Fitting a helical minibinder to ribosomal protein eS24

Exposed leucines pose a chemical problem: a binder has to cover their greasy side chains while accommodating the charged groups beside them. That is the situation on small ribosomal subunit protein eS24 from an unclassified Candidatus Bathyarchaeota archaeon, the target of this 79-residue minibinder.

Target sequence: MDIEVLEEFYNPLLERREVRFQVKHPGSATPERFKVRQALREVFNVDLDRLFILRLVTKTGMNVSEGICHIYENPENVKYLVPRHIYVKNLPPEERAKLKEAR

Starting binder: SEEEERQRLIRRLRRKMREARRLLGKVKSKYEPKIRRTLRYIQQILDSGMEIPVELLKEAIGLLIMYIDQLEEEIRAAQ

Co-folded model of the target and the binder:
Amino acid sequence: MDIEVLEEFYNPLLERREVRFQVKHPGSATPERFKVRQALREVFNVDLDRLFILRLVTKTGMNVSEGICHIYENPENVKYLVPRHIYVKNLPPEERAKLKEAR
Amino acid sequence: SEEEERQRLIRRLRRKMREARRLLGKVKSKYEPKIRRTLRYIQQILDSGMEIPVELLKEAIGLLIMYIDQLEEEIRAAQ
């Protein structure tokens, strides 16, 4: 898959980079959110605990997905700023499954 | 309504700002320059006259809660 950064904005209040990006996945099914998160980590060279995907939407009939991610300068801020439903969606599939079983 | 929720969040945000300022007076915090910069940014947003997104208000409140927790910890450590 190929990642293209479309826009990047720095939010000085929240100390986070707000990124709009595009994923091109020719010949592939829609990429899983955690795999996209790992690819974004490589692009930005940051730890996963600083990077969260807010939205990832695949255009119907296309091998292109668009999304928004936030990259936090301080991982300590994550527990105060990232809503739980977003945090859970960003977990590896195994860990999401464990949370569903524990309900 | 959304406007009622926005006004409620603005009131809560202002209370958290006052609480943070009060705690800064109780301890010599290594975070003080950063916290005061944050308070200045929030005040500028509140003074902008623009409609503030509900999510931004929630995020700002969360950030202030983090700083309040840090200040309270520093106050306890200074006993």
């Amino acid at each position: 898959m190929d990642i293209e950064v479309l826009e990047e904005f720095y939010n000085p209040l929240l100390e986070r980079r707000e990124v709009r990006f595009q994923v091109k996945h020719p010949g592939s099914a829609t990429p899983e959110r955690f795999k996209v998160r790992q690819a974004l980590r490589e692009v930005f060279n940051v730890d996963l605990d600083r990077l969260f995907i807010l939205r990832l939407v695949t255009k119907t009939g296309m091998n292109v997905s668009e999304g928004i991610c936030h990259i936090y300068e301080n991982p300590e801020n994550v527990k105060y700023l990232v809503p739980r439903h977003i945090y859970v969606k960003n977990l590896p599939p195994e860990e999401r499954a464990k949370l569903k079983e524990a309900r | 309504s959304e406007e009622e929720e926005r006004q409620r969040l603005i009131r809560r945000l202002r209370r958290k700002m006052r609480e943070a300022r009060r705690l800064l007076g109780k301890v010599k915090s290594k975070y003080e320059p950063k916290i005061r910069r944050t308070l200045r940014y929030i005040q500028q947003i509140l003074d902008s006259g623009m409609e503030i997104p509900v999510e931004l208000l929630k995020e700002a409140i969360g950030l202030l809660i983090m700083y309040i927790d840090q200040l309270e910890e520093e106050i306890r450590a200074a006993q």

The site includes the target's Leu13 and Leu14 in a loop, flanked by Asn11, Glu15 and Arg16, plus a helical patch of Glu76, Asn77, Tyr80 and Leu81. The binder faces it with helices 2 and 3. Every structure and outcome here is a computed prediction, with nothing measured in a lab.

Each round edits the current lead, initially the starting binder. Edited residues belong to the binder, and their contact partners to the target.

Q: In helix 2, Lys34 forms a salt bridge with Glu15 and Tyr41 rests on Pro12 and Leu13; in helix 3, Glu59 touches Leu14 and pairs with Arg16. Should K34A/Y41M/E59W be avoided?

A: Yes, predicted binding drops sharply, and the binder cannot be placed reliably. Removing both charge pairs is a plausible cause.

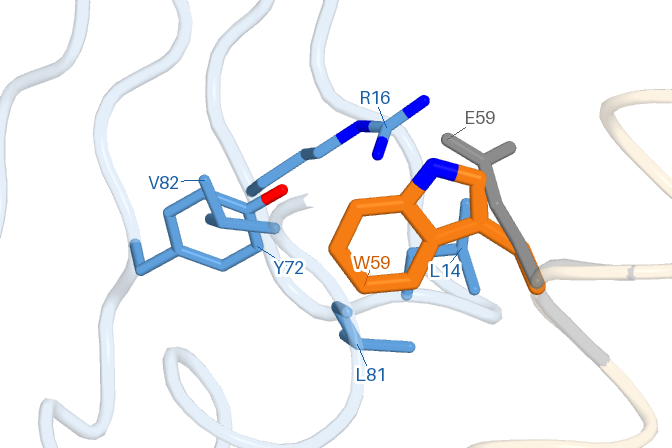
E59W, overlaid on the earlier pose near Leu14 and Arg16, with the old side chain gray, the new one orange and target residues blue. The close-ups each come from a single predicted structure, whose polar contacts are dashed; only those that persist from model to model count as bonds in the text.

Q: In helix 3, Leu56 grazes Leu13 and Leu14, Glu59 pairs with Arg16, and Asp69 hydrogen-bonds to Tyr80. Does L56I/E59I/D69E sacrifice binding strength?

A: Yes, much predicted strength is lost, and the pose is uncertain. Isoleucine cannot pair with arginine, and the longer Glu69 may misplace its hydrogen bond.

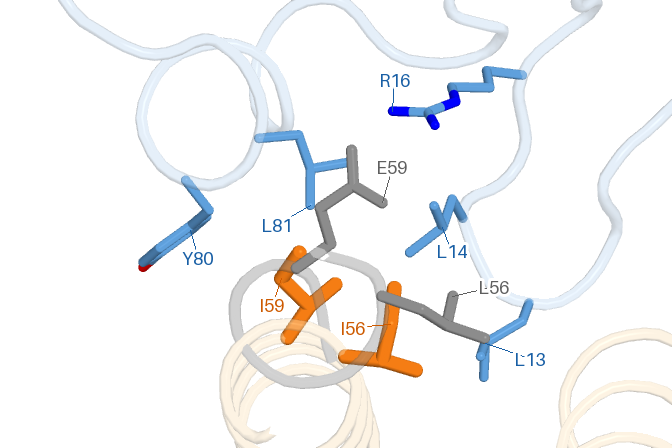
E59I and L56I near the target's Leu13, Leu14 and Arg16.

Q: Glu2 in helix 1 has no regular partner, Tyr41 covers Pro12 and Leu13, and Glu59 meets Arg16. If we swap in E2L/Y41D/E59S, does the binder hold on any differently?

A: Yes, it is predicted to lose hold, with no dependable placement. Short, polar replacements probably cover the target's loop less well.

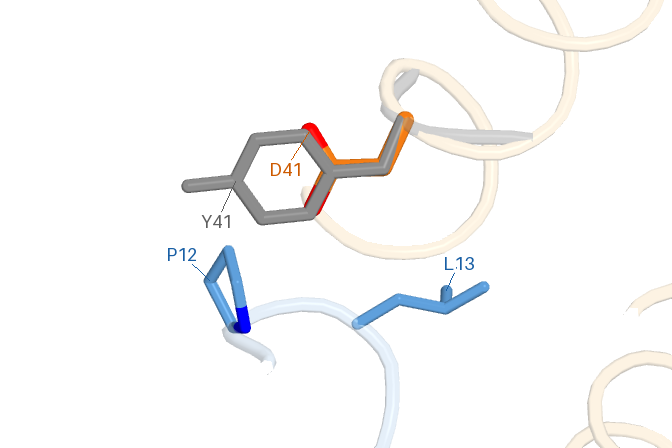
Y41D, overlaid on the earlier pose by the target's Pro12 and Leu13.

Q: Glu59 pairs with Arg16, and Ile65 in helix 3 leans on Tyr80. Is E59Q/I65M a better, worse or equivalent binder?

A: Worse, by prediction, and its position is unresolved. Glutamine keeps glutamate's shape without its charge, which suggests the charge helps, though Met65 could also be responsible.

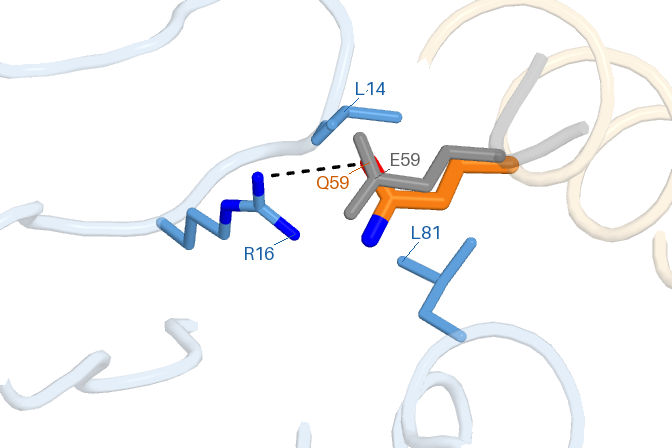
E59Q near the target's Leu14, Arg16 and Leu81.

Q: Along helix 3, Leu56 brushes Leu13 and Leu14, Gly62 skims Tyr80 and Leu81, and Leu63 presses on Leu13. Claim: L56A/G62V/L63D beats the current lead. Agree or disagree?

A: Disagree; modelled binding is far worse, with no trustworthy pose. Burying aspartate's charge against a leucine is likely to be costly.

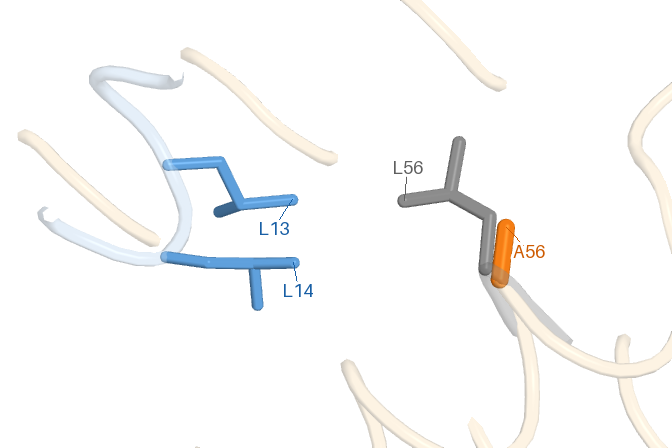
L56A, overlaid on the earlier pose by the target's Leu13 and Leu14.

Q: Lys34 pairs with Glu15, and Leu63 sits against Leu13. Should K34H/L63W be avoided?

A: Yes, expected binding falls steeply and no clear complex emerges. Histidine is shorter than lysine and mostly uncharged, while tryptophan may crowd the loop.

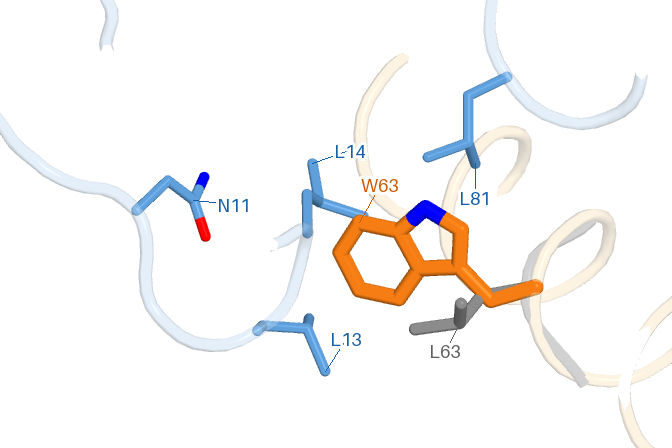
L63W, overlaid on the earlier pose near the target's Leu13, Leu14 and Leu81.

Q: Tyr41 lies over Pro12 and Leu13, and Glu59 contacts Leu14 and Arg16. Does Y41V/E59Y cost binding strength?

A: Yes, a great deal in the prediction, which leaves the pose unsettled. Tyrosine offers Arg16 no negative charge, and valine generally favors helices less than strands.

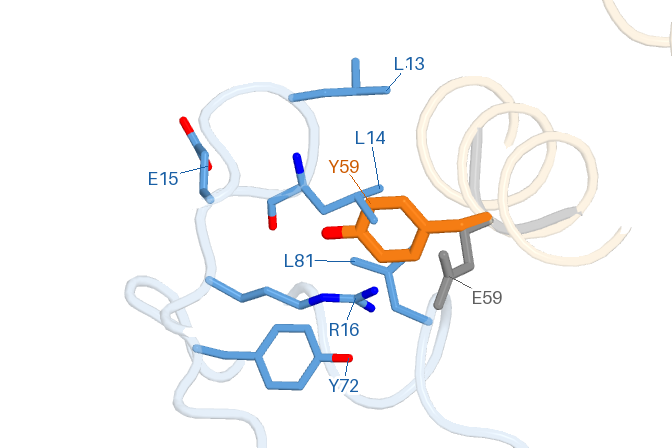
E59Y, overlaid on the earlier pose near the target's Leu14 and Arg16.

Q: In helix 2, Lys34 reaches Glu15 and Ile42 touches Leu13. Does K34L/I42S change the binder's hold?

A: Yes, the computed hold is far weaker and the placement doubtful. A charge pair and some nonpolar cover go together, so either could matter.

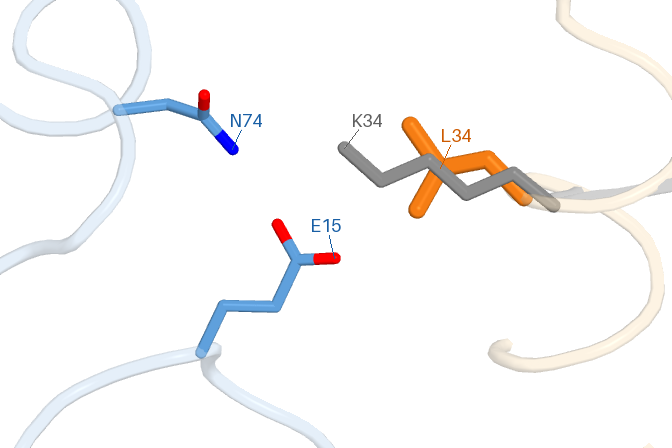
K34L, overlaid on the earlier pose by the target's Glu15 and Asn74.

Q: Tyr41 touches Pro12 and Leu13, Met50 in a loop has no consistent contact, and Glu59 pairs with Arg16. Evaluate Y41E/M50K/E59A: better, worse or equivalent?

A: A far worse binder, as modelled, with no credible pose. Placing a charge by Leu13 while removing Arg16's partner may explain it.

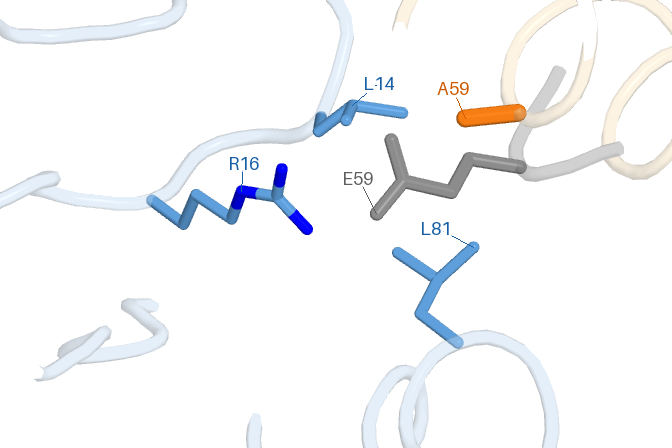
E59A near the target's Leu14, Arg16 and Leu81.

Q: Ile45 in helix 2 grazes Leu13, Leu56 grazes both loop leucines, and Gln70 in helix 3 has no regular partner. Claim: I45M/L56Y/Q70K beats the current lead. Agree or disagree?

A: Agree, it is predicted to bind better and becomes the current lead. Tyr56 lies against Asn11, Leu13 and Leu14 and hydrogen-bonds to Asn11. Lys70 forms a salt bridge with Glu76, while Met45 makes no lasting contact. The gain plausibly comes from new anchors at opposite ends of the site, though their shares are unknown.

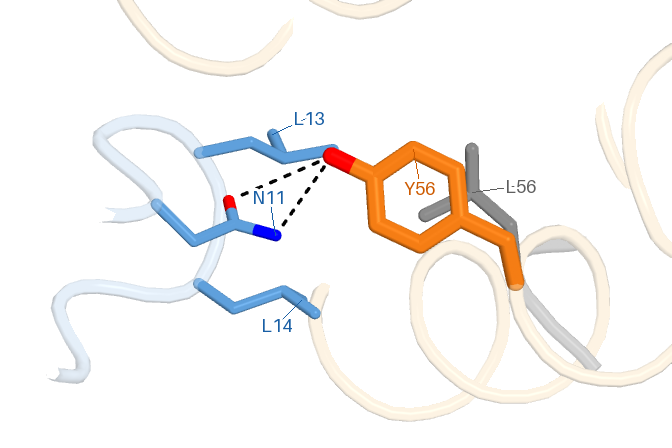
L56Y with the target's Asn11, Leu13 and Leu14.

Q: Tyr56 bonds to Asn11, Glu59 pairs with Arg16, and Leu63 meets Leu13. Should Y56F/E59R/L63Y be avoided?

A: Yes, predicted binding plunges and the pose becomes unreliable. Phenylalanine lacks the hydroxyl, Arg59 could repel the target's Arg16, and Tyr63 adds bulk.

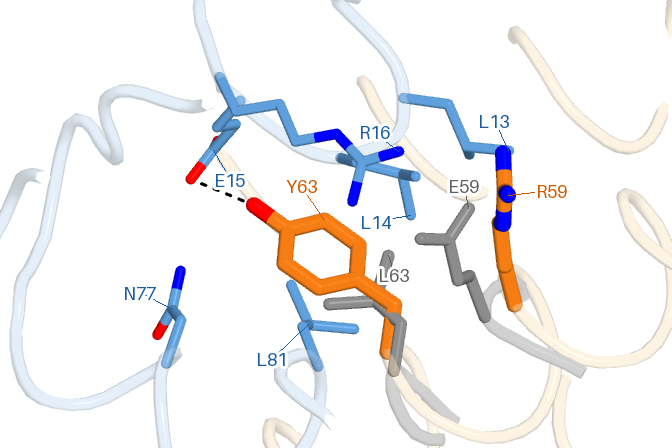
E59R and L63Y near the target's Leu13, Leu14 and Arg16.

Q: Glu59 pairs with Arg16, and Lys70 with Glu76. Does E59D/K70Q sacrifice strength?

A: Yes, the predicted loss is large, with no firm placement. Aspartate keeps the charge but may fall short of Arg16, and glutamine cannot form a salt bridge.

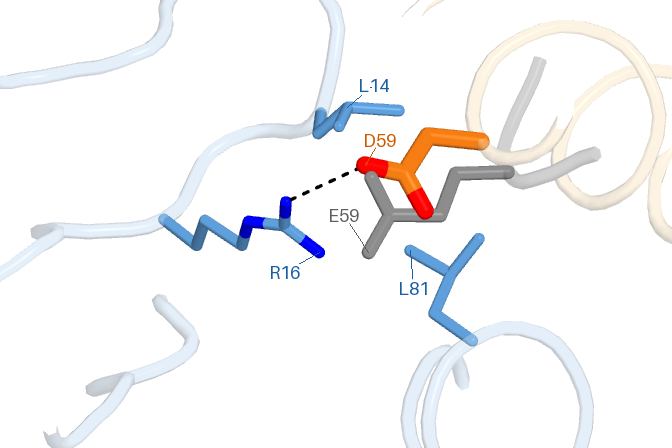
E59D near the target's Leu14, Arg16 and Leu81.

Q: In helix 3, Ala60 lightly touches Leu14, and Gly62 skims Tyr80 and Leu81. With A60G/G62D, does the binder hold on differently?

A: Yes, it is predicted to hold on better and becomes the current lead. Gly60 makes no regular contact, Asp62 still only skims, and Leu63 gains Leu81. Meanwhile Tyr41 loses Pro12, Ile42 loses Leu13, and Tyr56 loses its hydrogen bond to Asn11. These contacts do not readily explain the improvement.

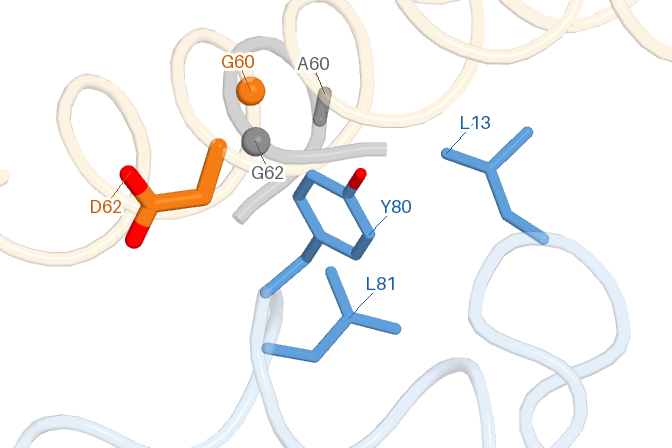
G62D and A60G near the target's Leu13, Tyr80 and Leu81.

Q: Lys26 in helix 1 has no consistent partner, and Glu59 pairs with Arg16. Is K26M/E59A better, worse or equivalent?

A: Far worse in the prediction, with the pose in doubt. Since only Glu59 was engaging the target, leaving Arg16 unpaired is the likelier cause.

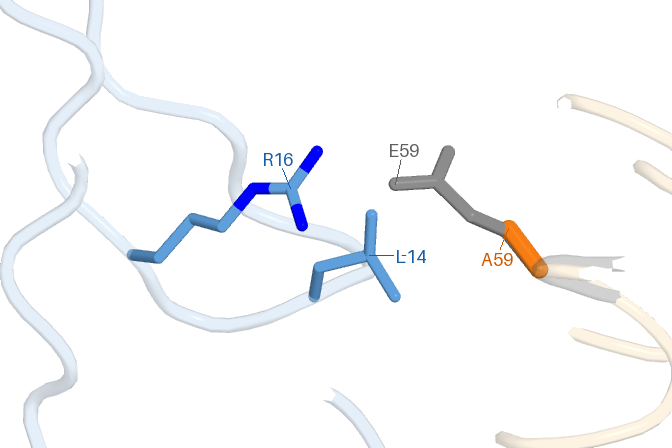
E59A, overlaid on the earlier pose by the target's Leu14 and Arg16.

Q: Tyr41 touches Leu13, Gly60 has no regular partner, and Asp62 brushes Tyr80 and Leu81. Claim: Y41Q/G60M/D62G beats the current lead. Agree or disagree?

A: Agree, modelled binding improves, making this the current lead. Gln41 and Met60 both rest on Leu13, and the restored Gly62 keeps its light touch. Ile42 regains Leu13, and Tyr56 bonds to Asn11 and meets Leu14, while Leu63 leaves Leu81. Fuller enclosure of Leu13 probably helps, and position 41 evidently needs no aromatic ring.

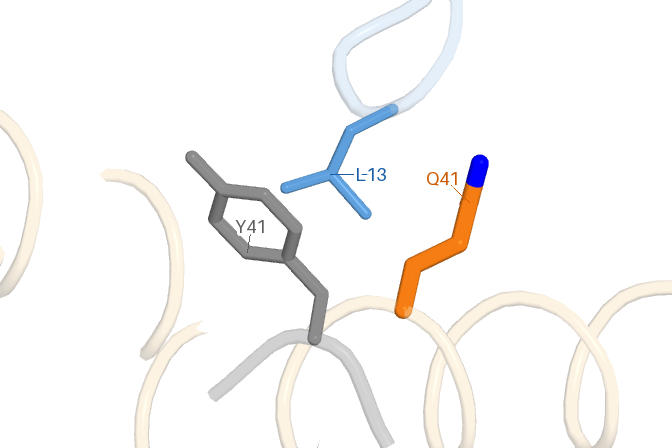
Y41Q against the target's Leu13.

Q: Neither Lys26 in helix 1 nor Glu72 in helix 3 regularly touches the target. Should K26M/E72N be avoided?

A: Not necessarily; it is predicted to be neutral, and the current lead stays. Both replacements also stay clear of the target, which likely explains the result.

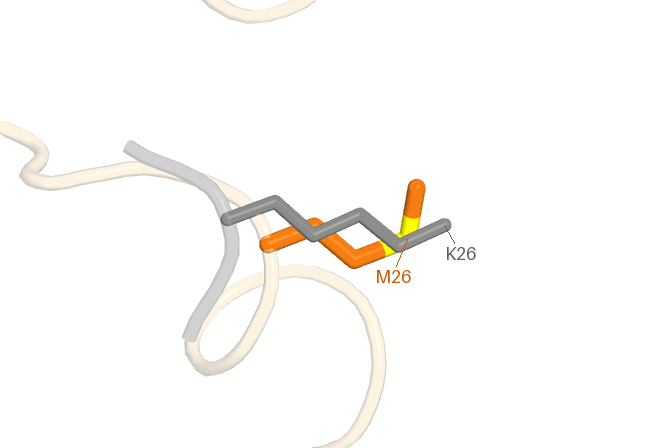
K26M, with no target residue close enough to draw.

Q: Lys34 pairs with Glu15, Tyr56 bonds to Asn11 and touches Leu14, and Glu59 pairs with Arg16. Does K34W/Y56K/E59L give up strength?

A: Yes, expected strength falls heavily, and no convincing pose remains. Stripping polar anchors from around the loop is the probable reason.

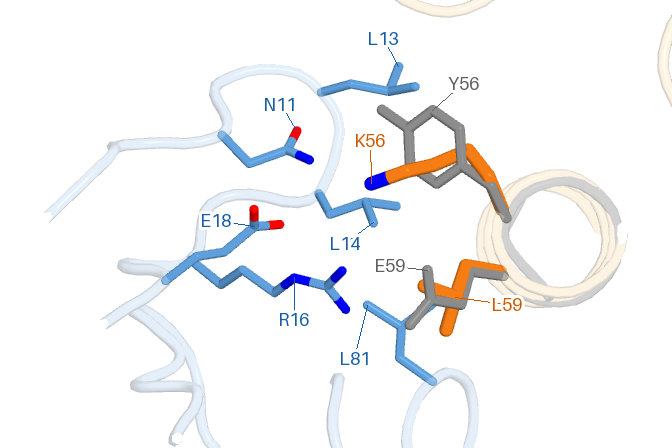
E59L and Y56K, overlaid on the earlier pose near the target's Asn11, Leu14 and Arg16.

Q: Lys26 has no regular partner, Thr38 in helix 2 touches Leu13, and Glu59 contacts Leu14 and Arg16. Does K26M/T38D/E59A change the hold?

A: Not really; predicted binding is about the same, so the current lead stays. Asp38 keeps Leu13, Ala59 keeps Leu14, Tyr56 adds Leu13, and Lys70 loses Glu76. Notably, the binder's Glu55 now pairs with Arg16. That substitute may explain why K26M/E59A is tolerated here after its earlier large loss, although both Asp38 and the changed lead could contribute.

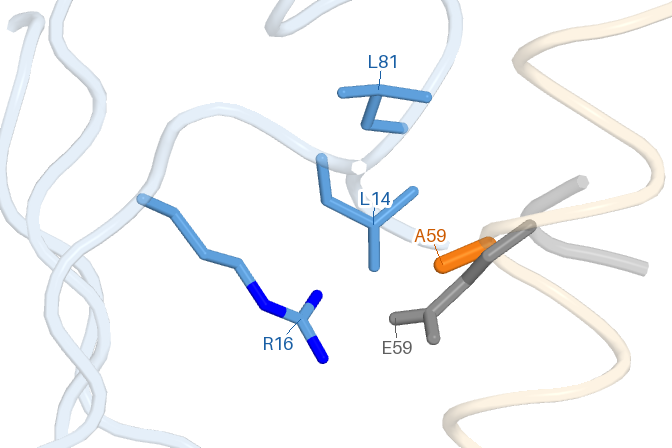
E59A near the target's Leu14, Arg16 and Leu81.

The best design overall comes from the Y41Q/G60M/D62G round and carries Y41Q/I45M/L56Y/A60M/Q70K relative to the start. It is predicted to bind far better than the starting binder, with a confidently modelled interface.

Final binder: SEEEERQRLIRRLRRKMREARRLLGKVKSKYEPKIRRTLRQIQQMLDSGMEIPVEYLKEMIGLLIMYIDKLEEEIRAAQ

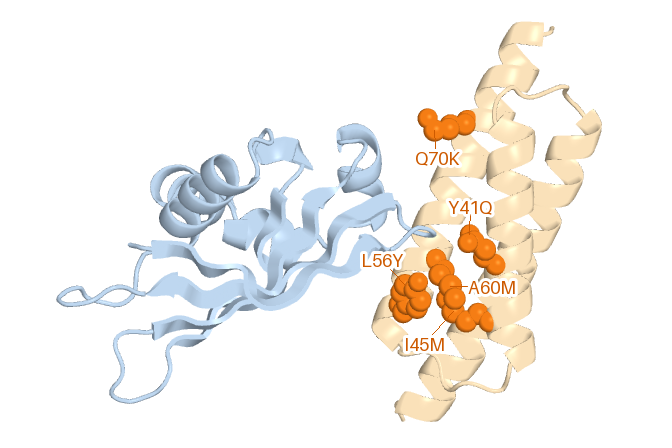
The final complex, with the target pale blue, the binder pale orange and side chains that differ from the start as orange spheres.

So what does this target want? The predictions favor close cover for its loop leucines: the binder's Thr38, Gln41, Ile42, Met60 and Leu63 surround Leu13, while Tyr56, Glu59 and Leu63 meet Leu14. Nonpolar side chains suit 42, 60 and 63, whereas 38 and 41 can be polar. At the target's helix, hydrophobic Ile65 and Met66 lie against Tyr80, Met66 also meets Asn77, and Asp69 supplies a hydrogen bond to Tyr80.

Around that core, they favor matched polar partners: lysine at 34 for Glu15, tyrosine at 56 for Asn11, lysine at 70 for Glu76, and glutamate for Arg16, normally at 59, though Glu55 can apparently stand in. They disfavor leaving Arg16 unpaired, replacing Lys34, and putting a charge or a large ring at 63. Because edits always came in groups, each of these preferences remains an inference.